# Redesigning an antibody Fv against a transposase

The target is a transposase, or possibly one domain of it: MNEDGFFNLAGAIILQAVKDYRGALKTLKKYPYSIEANKMKSNVERFFRSRWYSELTNIDGKMLIKKLRDEVK

The starting Fv, with each chain numbered sequentially: VH: QVQLVQSGAEVKKPGASVKVSCKASGYTFRFPLFQWVRQAPGQGLEWMGEIGRRKGSTEYTENFKDRVTMTRDTSTSTVYMELSSLRSEDTAVYYCARTPPSYQSPFNMQVWGQGTLVTVSS VL: DIQMTQSPSSLSASVGDRVTITCGASENIGYFVNWYQQKPGKAPKLLIYGADSLADGVPSRFSGSGSGTDFTLTISSLQPEDFATYYCQNVFSFVLTFGQGTKVEIK

Modelled complex:
Amino acid sequence: MNEDGFFNLAGAIILQAVKDYRGALKTLKKYPYSIEANKMKSNVERFFRSRWYSELTNIDGKMLIKKLRDEVK
Amino acid sequence: QVQLVQSGAEVKKPGASVKVSCKASGYTFRFPLFQWVRQAPGQGLEWMGEIGRRKGSTEYTENFKDRVTMTRDTSTSTVYMELSSLRSEDTAVYYCARTPPSYQSPFNMQVWGQGTLVTVSS
Amino acid sequence: DIQMTQSPSSLSASVGDRVTITCGASENIGYFVNWYQQKPGKAPKLLIYGADSLADGVPSRFSGSGSGTDFTLTISSLQPEDFATYYCQNVFSFVLTFGQGTKVEIK
């Protein structure tokens, strides 16, 4: 895979994680004990804090978590 | 269709260094992390560390921090693990592994190399 | 580093037995545990990820459960190909420590 293909895949992975995180946070606002939504929230936050994530982008994962949580307030 | 192929067995004397290579074939090199795990004879699995494909960033366990260096060469789709100041207790099979390209299971060591036996003896 | 402690270290069982292996973490790791099977002379094989999710191609007699610090791998009806060593792995922290392993032997 060339570098353009790698960056396109990296962008797609991050955008999907953001979509899923927003969805989980919205679900938890209405259903705070949802097992699936809590697992998704934890899963995405783990990813944003990981070395895996930092290999995909230079955007700070902790700051992204805070921004996305603030959107749902 | 997706494979990790490691370099051949090595015999080393105490105090020497060894560098094990792990070459990705097929589409495996697009994965962002590669992991190294060793297993001494009759013993369990010991996670040594990991290296990122893009930035070359590393994480090592405390046990190996002072003796291990992991590197990569993106042009040859190869990652390397070098262990210095070898002792007899470093005799082990050394494995490389990679994770799938999914944010939901980014630490699953799904694909493993065949292993490289390193024997340290005088 | 997070320590992962497996129990038992080994066990003997017969084909058809229900086998339970436990793994304790030294601190709360949520559901971030993977389980692996290893046969002699071979690389480990992923069985369970995220405490309870079955990896592709793994038979349904394998299951995982637990969260926090206490995790369990269960084989509902042991088959001849299941005699192997099983490892849990912490996948919560930056250092992905393994348990010491549980050897399942034929009785």

All structures and binding effects here are computed rather than measured, and may be mistaken.

## Candidate 1: heavy Arg53→Asn + light Phe32→Ser

We begin with heavy Arg53, which forms a salt bridge with target Glu3, rests against Phe6 and makes a backbone hydrogen bond to Glu55. Light Phe32 lies against target Ser42 and Arg46.

Predicted binding is essentially unchanged, so the starting design remains the template, our running best. Asn53 keeps only the backbone bond, and Ser32 just grazes target Arg46. The lost side-chain contacts seem to matter little here.

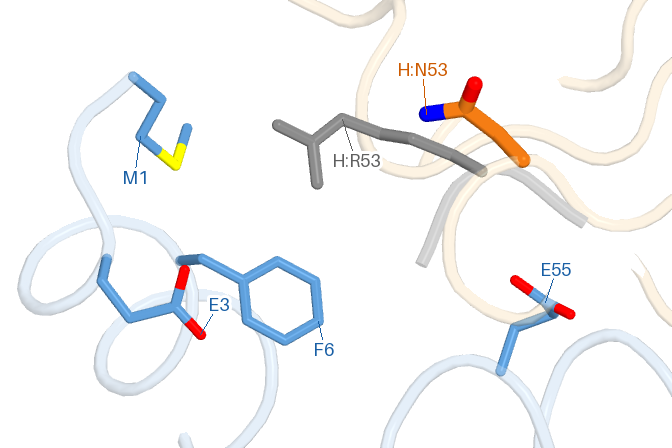
Heavy Arg53→Asn near target Glu3, Phe6 and Glu55, with the old side chain gray, the new one orange and target residues blue. Dashes in these pictures mark polar contacts in a single prediction; only those that persist from model to model count as bonds in the text.

## Candidate 2: heavy Ser102→Gln + light Phe92→Leu

Heavy Ser102, in CDR-H3, brushes target Trp52, while light Phe92 hydrogen-bonds to target Arg46 through its backbone.

The result is about level by the score, and the template stays. Both new residues make only glancing contact, which suggests that neither side chain carries much of the interface.

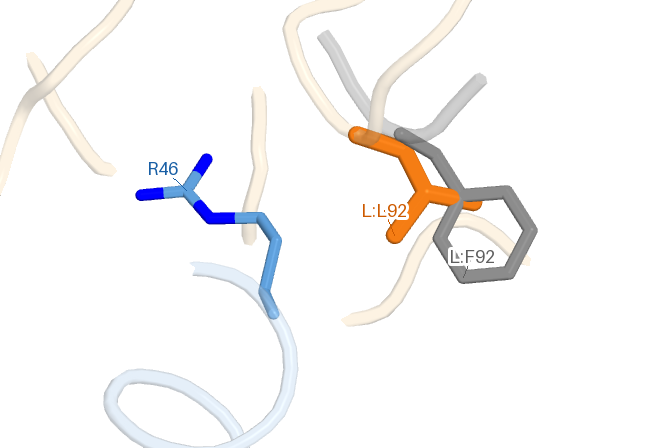
Light Phe92→Leu beside target Arg46.

## Candidate 3: heavy Phe31→Thr + heavy Pro106→Ile

Heavy Phe31, in CDR-H1, has no lasting contact with the target. Heavy Pro106, in CDR-H3, sits against target Trp52.

This candidate is predicted to bind more tightly and becomes the template. Ile106 reaches target Arg46, Phe47 and Trp52 and adds a backbone hydrogen bond to Trp52, although heavy Phe107, light Phe92 and light Ser93 lose interactions with Arg46. A branched hydrophobic side chain probably fills this aromatic patch better. Thr31 makes no steady contact, but we cannot exclude a contribution.

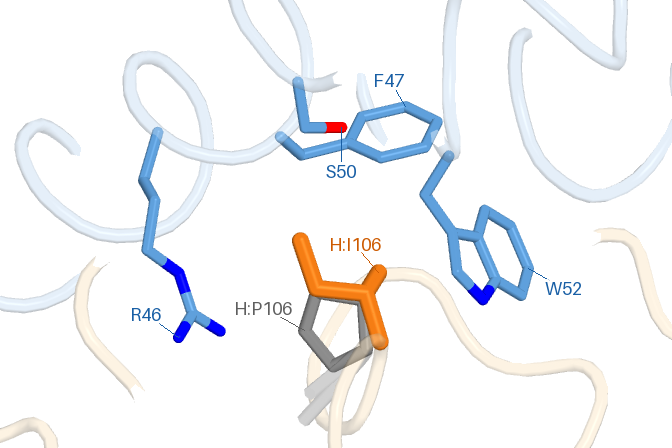
Heavy Pro106→Ile among target Arg46, Phe47 and Trp52.

## Candidate 4: heavy Arg30→Ile + heavy Leu33→Phe

Both positions are in CDR-H1. Heavy Arg30 skims target Asn2, Gly5 and Phe6, and heavy Leu33 nestles against target Arg51 and Trp52.

Here we get a predicted loss, and neither replacement is kept. Ile30 meets target Met1 and Leu9, and Phe33 extends to target Glu55, but heavy Arg53 loses its bonds to target Glu3 and Glu55. Added bulk may disturb the neighboring CDR-H2 loop.

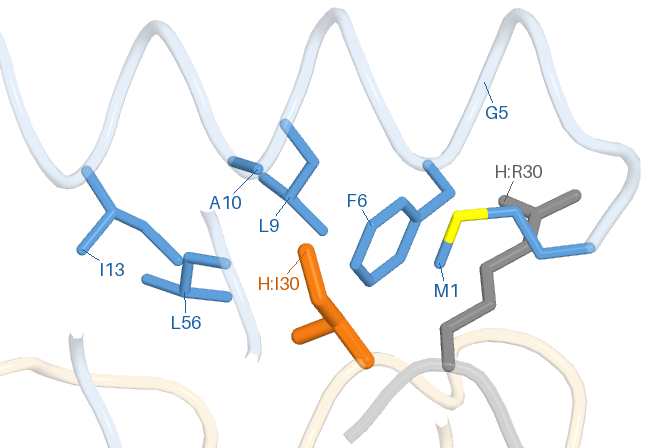
Heavy Arg30→Ile near target Met1, Phe6 and Leu9.

## Candidate 5: heavy Leu33→Phe + heavy Tyr103→Pro

Heavy Leu33 touches target Arg51 and Trp52. Heavy Tyr103, in CDR-H3, lies among the target's helical residues Gln16, Ala17, Asp20, Val44 and Phe47, and hydrogen-bonds to Asp20.

Predicted binding is greatly reduced, so we keep the template. The complex cannot be modelled reliably, leaving no new contacts to inspect. Proline's lack of both the aromatic ring and the hydroxyl is a plausible cause.

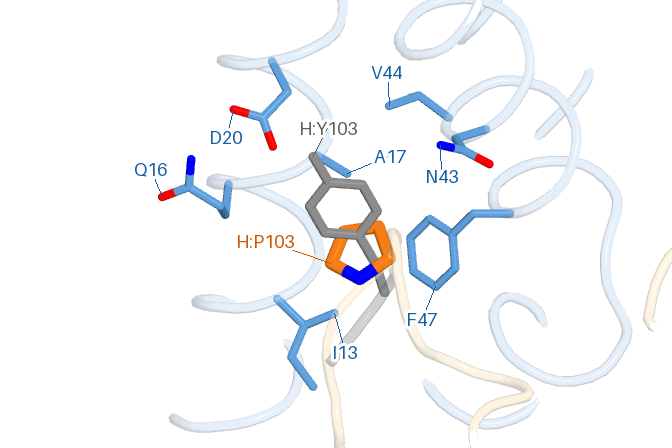
Heavy Tyr103→Pro with target Gln16, Asp20, Val44 and Phe47.

## Candidate 6: heavy Pro101→Ile + light Phe92→Ile

Heavy Pro101 is in faint contact with target Leu9, Ile13 and Trp52, and light Phe92 now only grazes target Arg46.

The pair is superior by the score, and we carry both forward. Ile101 settles against target Leu9, while Ile92 remains peripheral and heavy Ile106 loses its backbone bond to target Trp52. Firmer hydrophobic contact may explain the gain, though either replacement could contribute.

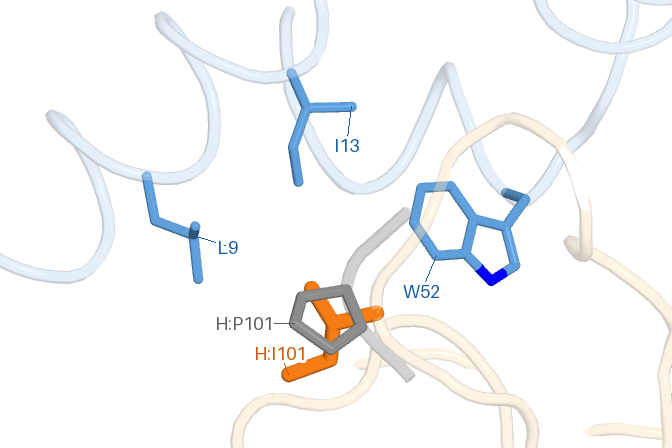
Heavy Pro101→Ile facing target Leu9, Ile13 and Trp52.

## Candidate 7: heavy Arg30→Ile + heavy Ser105→Tyr

In this template, heavy Arg30 hardly reaches target Phe6, and heavy Ser105 has no consistent target partner.

Predicted binding is improved, giving us a new template. Ile30 leans on target Met1, while Tyr105 makes no steady contact that would explain a gain. A nonpolar residue may suit the target's N-terminal region. Since Ile30 also appears in candidate 4, suspicion for that loss shifts toward heavy Phe33.

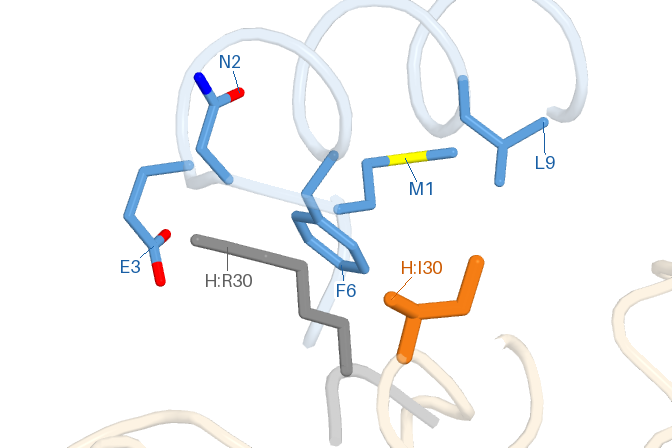
Heavy Arg30→Ile alongside target Met1, Phe6 and Leu9.

## Candidate 8: heavy Leu33→Phe + heavy Tyr103→Pro

This pair returns on the updated template. Heavy Leu33 touches target Arg51, Trp52 and Glu55, and heavy Tyr103 retains its broad contact and its bond to target Asp20.

The predicted loss is large, and the template stands. Pro103 contacts only target Ile13 and Phe47. Phe33 keeps leucine's partners, yet heavy Glu50 and Ser57 lose bonds to target Arg51, as does heavy Arg53 to target Glu55. New packing by heavy Ile101 and Phe107 apparently cannot compensate.

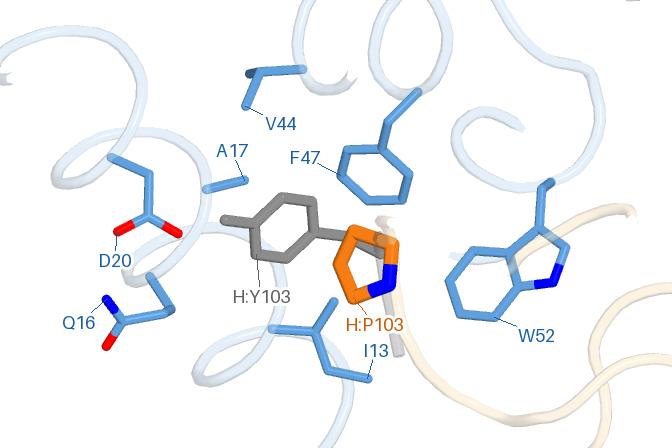
Heavy Tyr103→Pro among target Ile13, Asp20 and Phe47.

## Candidate 9: heavy Arg53→His + light Phe32→Tyr

Heavy Arg53 engages target Glu3, Phe6 and Glu55, while light Phe32 covers target Ser42, Asn43 and Arg46.

This design is predicted to bind more weakly and is set aside. Tyr32 hydrogen-bonds to target Ser42 and Asn43, but His53 merely brushes target Glu55. Asn53 in candidate 1 also gives up the salt bridge, so the missing backbone bond, or the cost of burying tyrosine's hydroxyl, seems a likelier cause.

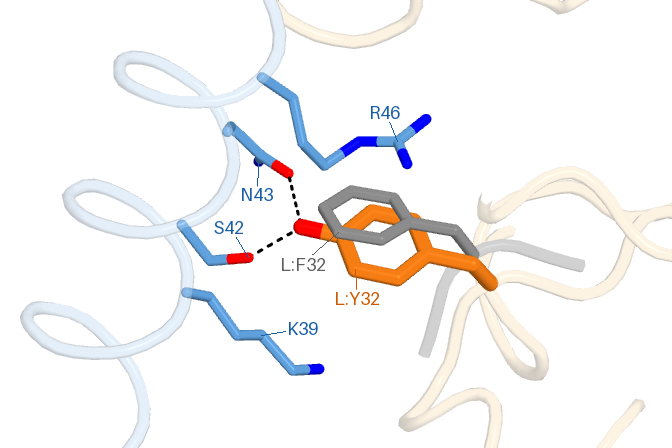
Light Phe32→Tyr beside target Ser42, Asn43 and Arg46.

## Candidate 10: heavy Leu33→Phe + light Ile92→Tyr

Heavy Leu33 rests on target Arg51, Trp52 and Glu55, and light Ile92 sits at the edge of target Arg46.

By the score, this candidate is far inferior, and we drop it. Neither ring finds a new partner. Heavy Arg53 loses its bond to target Glu55, and light Tyr31 its bond to target Lys39, hinting that the larger side chains shift the fit.

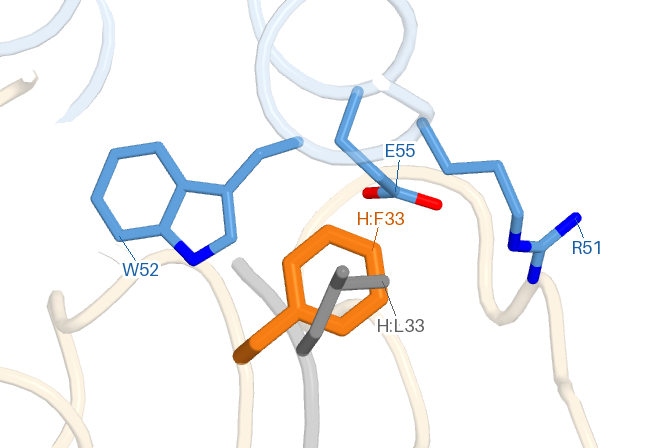
Heavy Leu33→Phe against target Arg51, Trp52 and Glu55.

## Candidate 11: heavy Leu33→Phe + light Tyr31→Phe

Heavy Leu33 starts from the same contacts. Light Tyr31, in CDR-L1, lies along target Lys39 and hydrogen-bonds to its backbone.

Predicted binding is reduced, leaving the template in place. Light Phe31 touches target Lys39 and Ser42 but has no hydroxyl for that bond. Heavy Phe33 keeps leucine's partners, and heavy Arg53 again loses its bond to target Glu55. These losses may outweigh the backbone bonds gained by heavy Ser57 and Ile106.

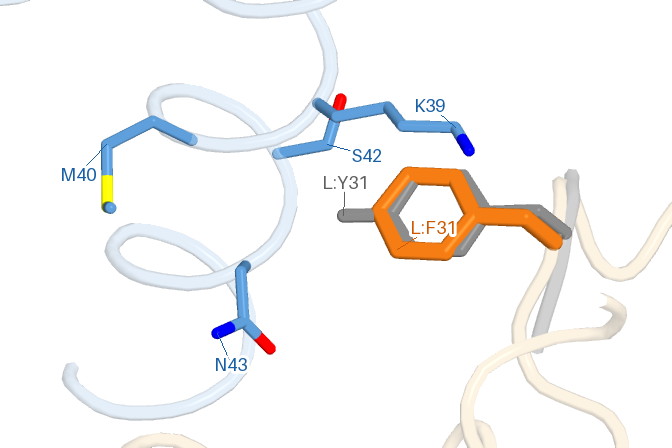
Light Tyr31→Phe near target Lys39 and Ser42.

## Candidate 12: heavy Pro32→Ser + heavy Ile106→Pro

Heavy Pro32 presses against target Trp52 and Glu55, and heavy Ile106 spans target Arg46, Phe47 and Trp52.

We see a large predicted loss and keep neither replacement. No dependable arrangement of the complex emerges, so contacts cannot tell us why. Shrinking both side chains may strip hydrophobic cover from target Trp52, and serine may also loosen CDR-H1.

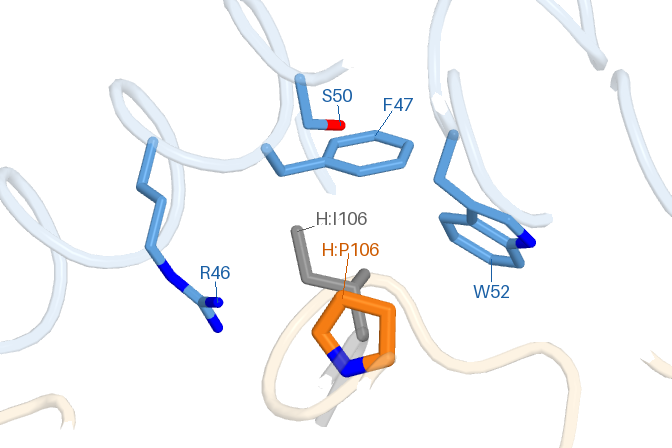
Heavy Ile106→Pro with target Arg46, Phe47 and Trp52.

## Candidate 13: heavy Thr99→Ser + light Tyr31→Arg

Heavy Thr99, in CDR-H3, hydrogen-bonds to target Trp52. Light Tyr31 touches target Lys39 and bonds to its backbone.

This is a predicted gain, and both replacements enter the template. Ser99 preserves its hydrogen bond, while Arg31 keeps only the packing. Heavy Ile106 regains its backbone bond to target Trp52, and heavy Ile30 and Pro32 reach target Leu9 and Leu56, respectively. Perhaps the smaller serine lets the loops settle, but the direct contacts do not explain the gain.

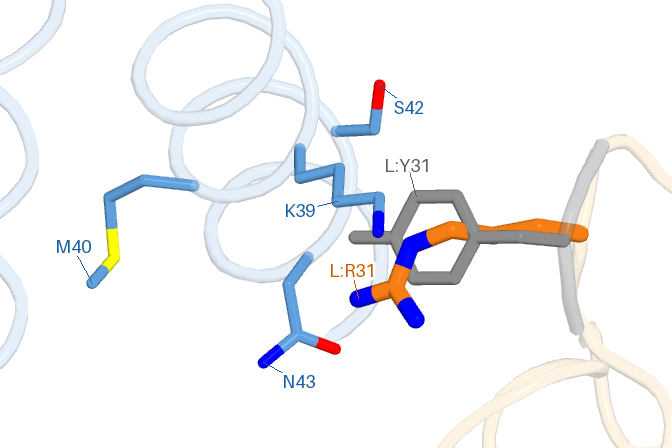
Light Tyr31→Arg near target Lys39, Ser42 and Asn43.

## Candidate 14: heavy Leu33→Phe + light Arg31→Phe

Heavy Leu33 now contacts target Arg51 and Trp52, and light Arg31 runs alongside target Lys39.

The candidate is predicted to bind much more weakly, so the template holds. Heavy Phe33 adds target Glu55 and light Phe31 adds target Ser42, but heavy Ser99 and Ile106 lose their hydrogen bonds to target Trp52. The ring at heavy 33 plausibly crowds that tryptophan.

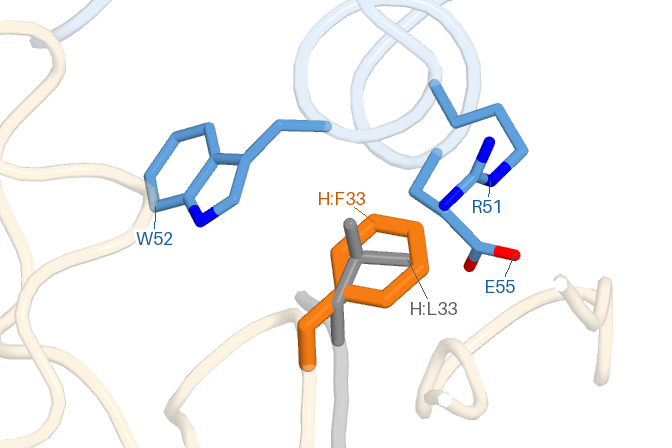
Heavy Leu33→Phe beside target Arg51, Trp52 and Glu55.

## Candidate 15: heavy Leu33→Phe + light Ile92→Tyr

Heavy Leu33 again sits on target Arg51 and Trp52, with light Ile92 just reaching target Arg46.

Predicted binding is sharply reduced, and the pair is discarded. Tyr92 stays peripheral, Phe33 adds target Glu55, and the same bonds to target Trp52 disappear. Seeing this with a different light-chain replacement points toward Phe33, although it is never tested alone.

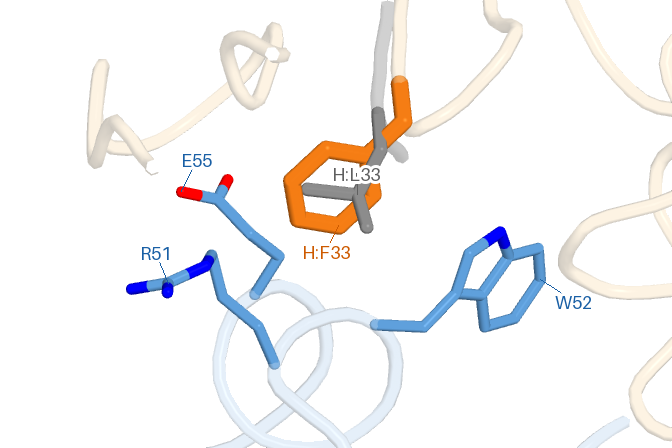
Heavy Leu33→Phe facing target Arg51, Trp52 and Glu55.

## The replacements carried forward

The best design is candidate 13: VH: QVQLVQSGAEVKKPGASVKVSCKASGYTFITPLFQWVRQAPGQGLEWMGEIGRRKGSTEYTENFKDRVTMTRDTSTSTVYMELSSLRSEDTAVYYCARSPISYQYIFNMQVWGQGTLVTVSS VL: DIQMTQSPSSLSASVGDRVTITCGASENIGRFVNWYQQKPGKAPKLLIYGADSLADGVPSRFSGSGSGTDFTLTISSLQPEDFATYYCQNVISFVLTFGQGTKVEIK

It carries heavy Arg30→Ile + Phe31→Thr + Thr99→Ser + Pro101→Ile + Ser105→Tyr + Pro106→Ile, and light Tyr31→Arg + Phe92→Ile. It is predicted to bind far more tightly than the starting design, and its interface is modelled with confidence.

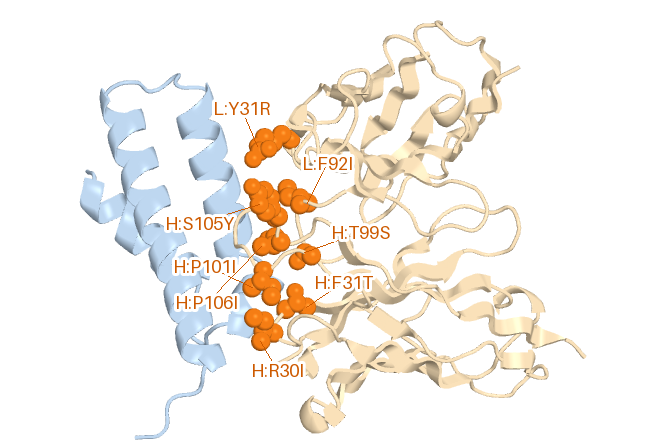
The final complex, with the target pale blue, the binder pale orange and side chains that differ from the start as orange spheres.

So what does this target want? The predictions favor a snug, largely hydrophobic fit around target Trp52, with proline at heavy 32, leucine at heavy 33, isoleucine at heavy 106 and a small hydroxyl side chain at heavy 99. They also favor tyrosine at heavy 103, its ring against the target's helices and its hydroxyl available to target Asp20.

Polar contacts surround that core. Heavy Glu50 and Glu59 pair with target Arg51, the backbone of heavy 53 to 55 holds target Glu55, and light Asp52 pairs with target Lys39. Of these, only heavy 53 is varied, so their importance is mostly inferred from structure. Light Phe32 covers target Ser42, Asn43 and Arg46, though serine appears tolerated. Isoleucines at heavy 30 and 101, near target Leu9, accompany predicted gains, each alongside another replacement.

The predictions disfavor every candidate with phenylalanine at heavy 33, including those with proline at heavy 103. They also disfavor heavy His53 with light Tyr32, and giving up heavy Pro32 and Ile106 together. Above all, they argue against adding bulk at the expense of the polar bonds to target Arg51, Trp52 and Glu55.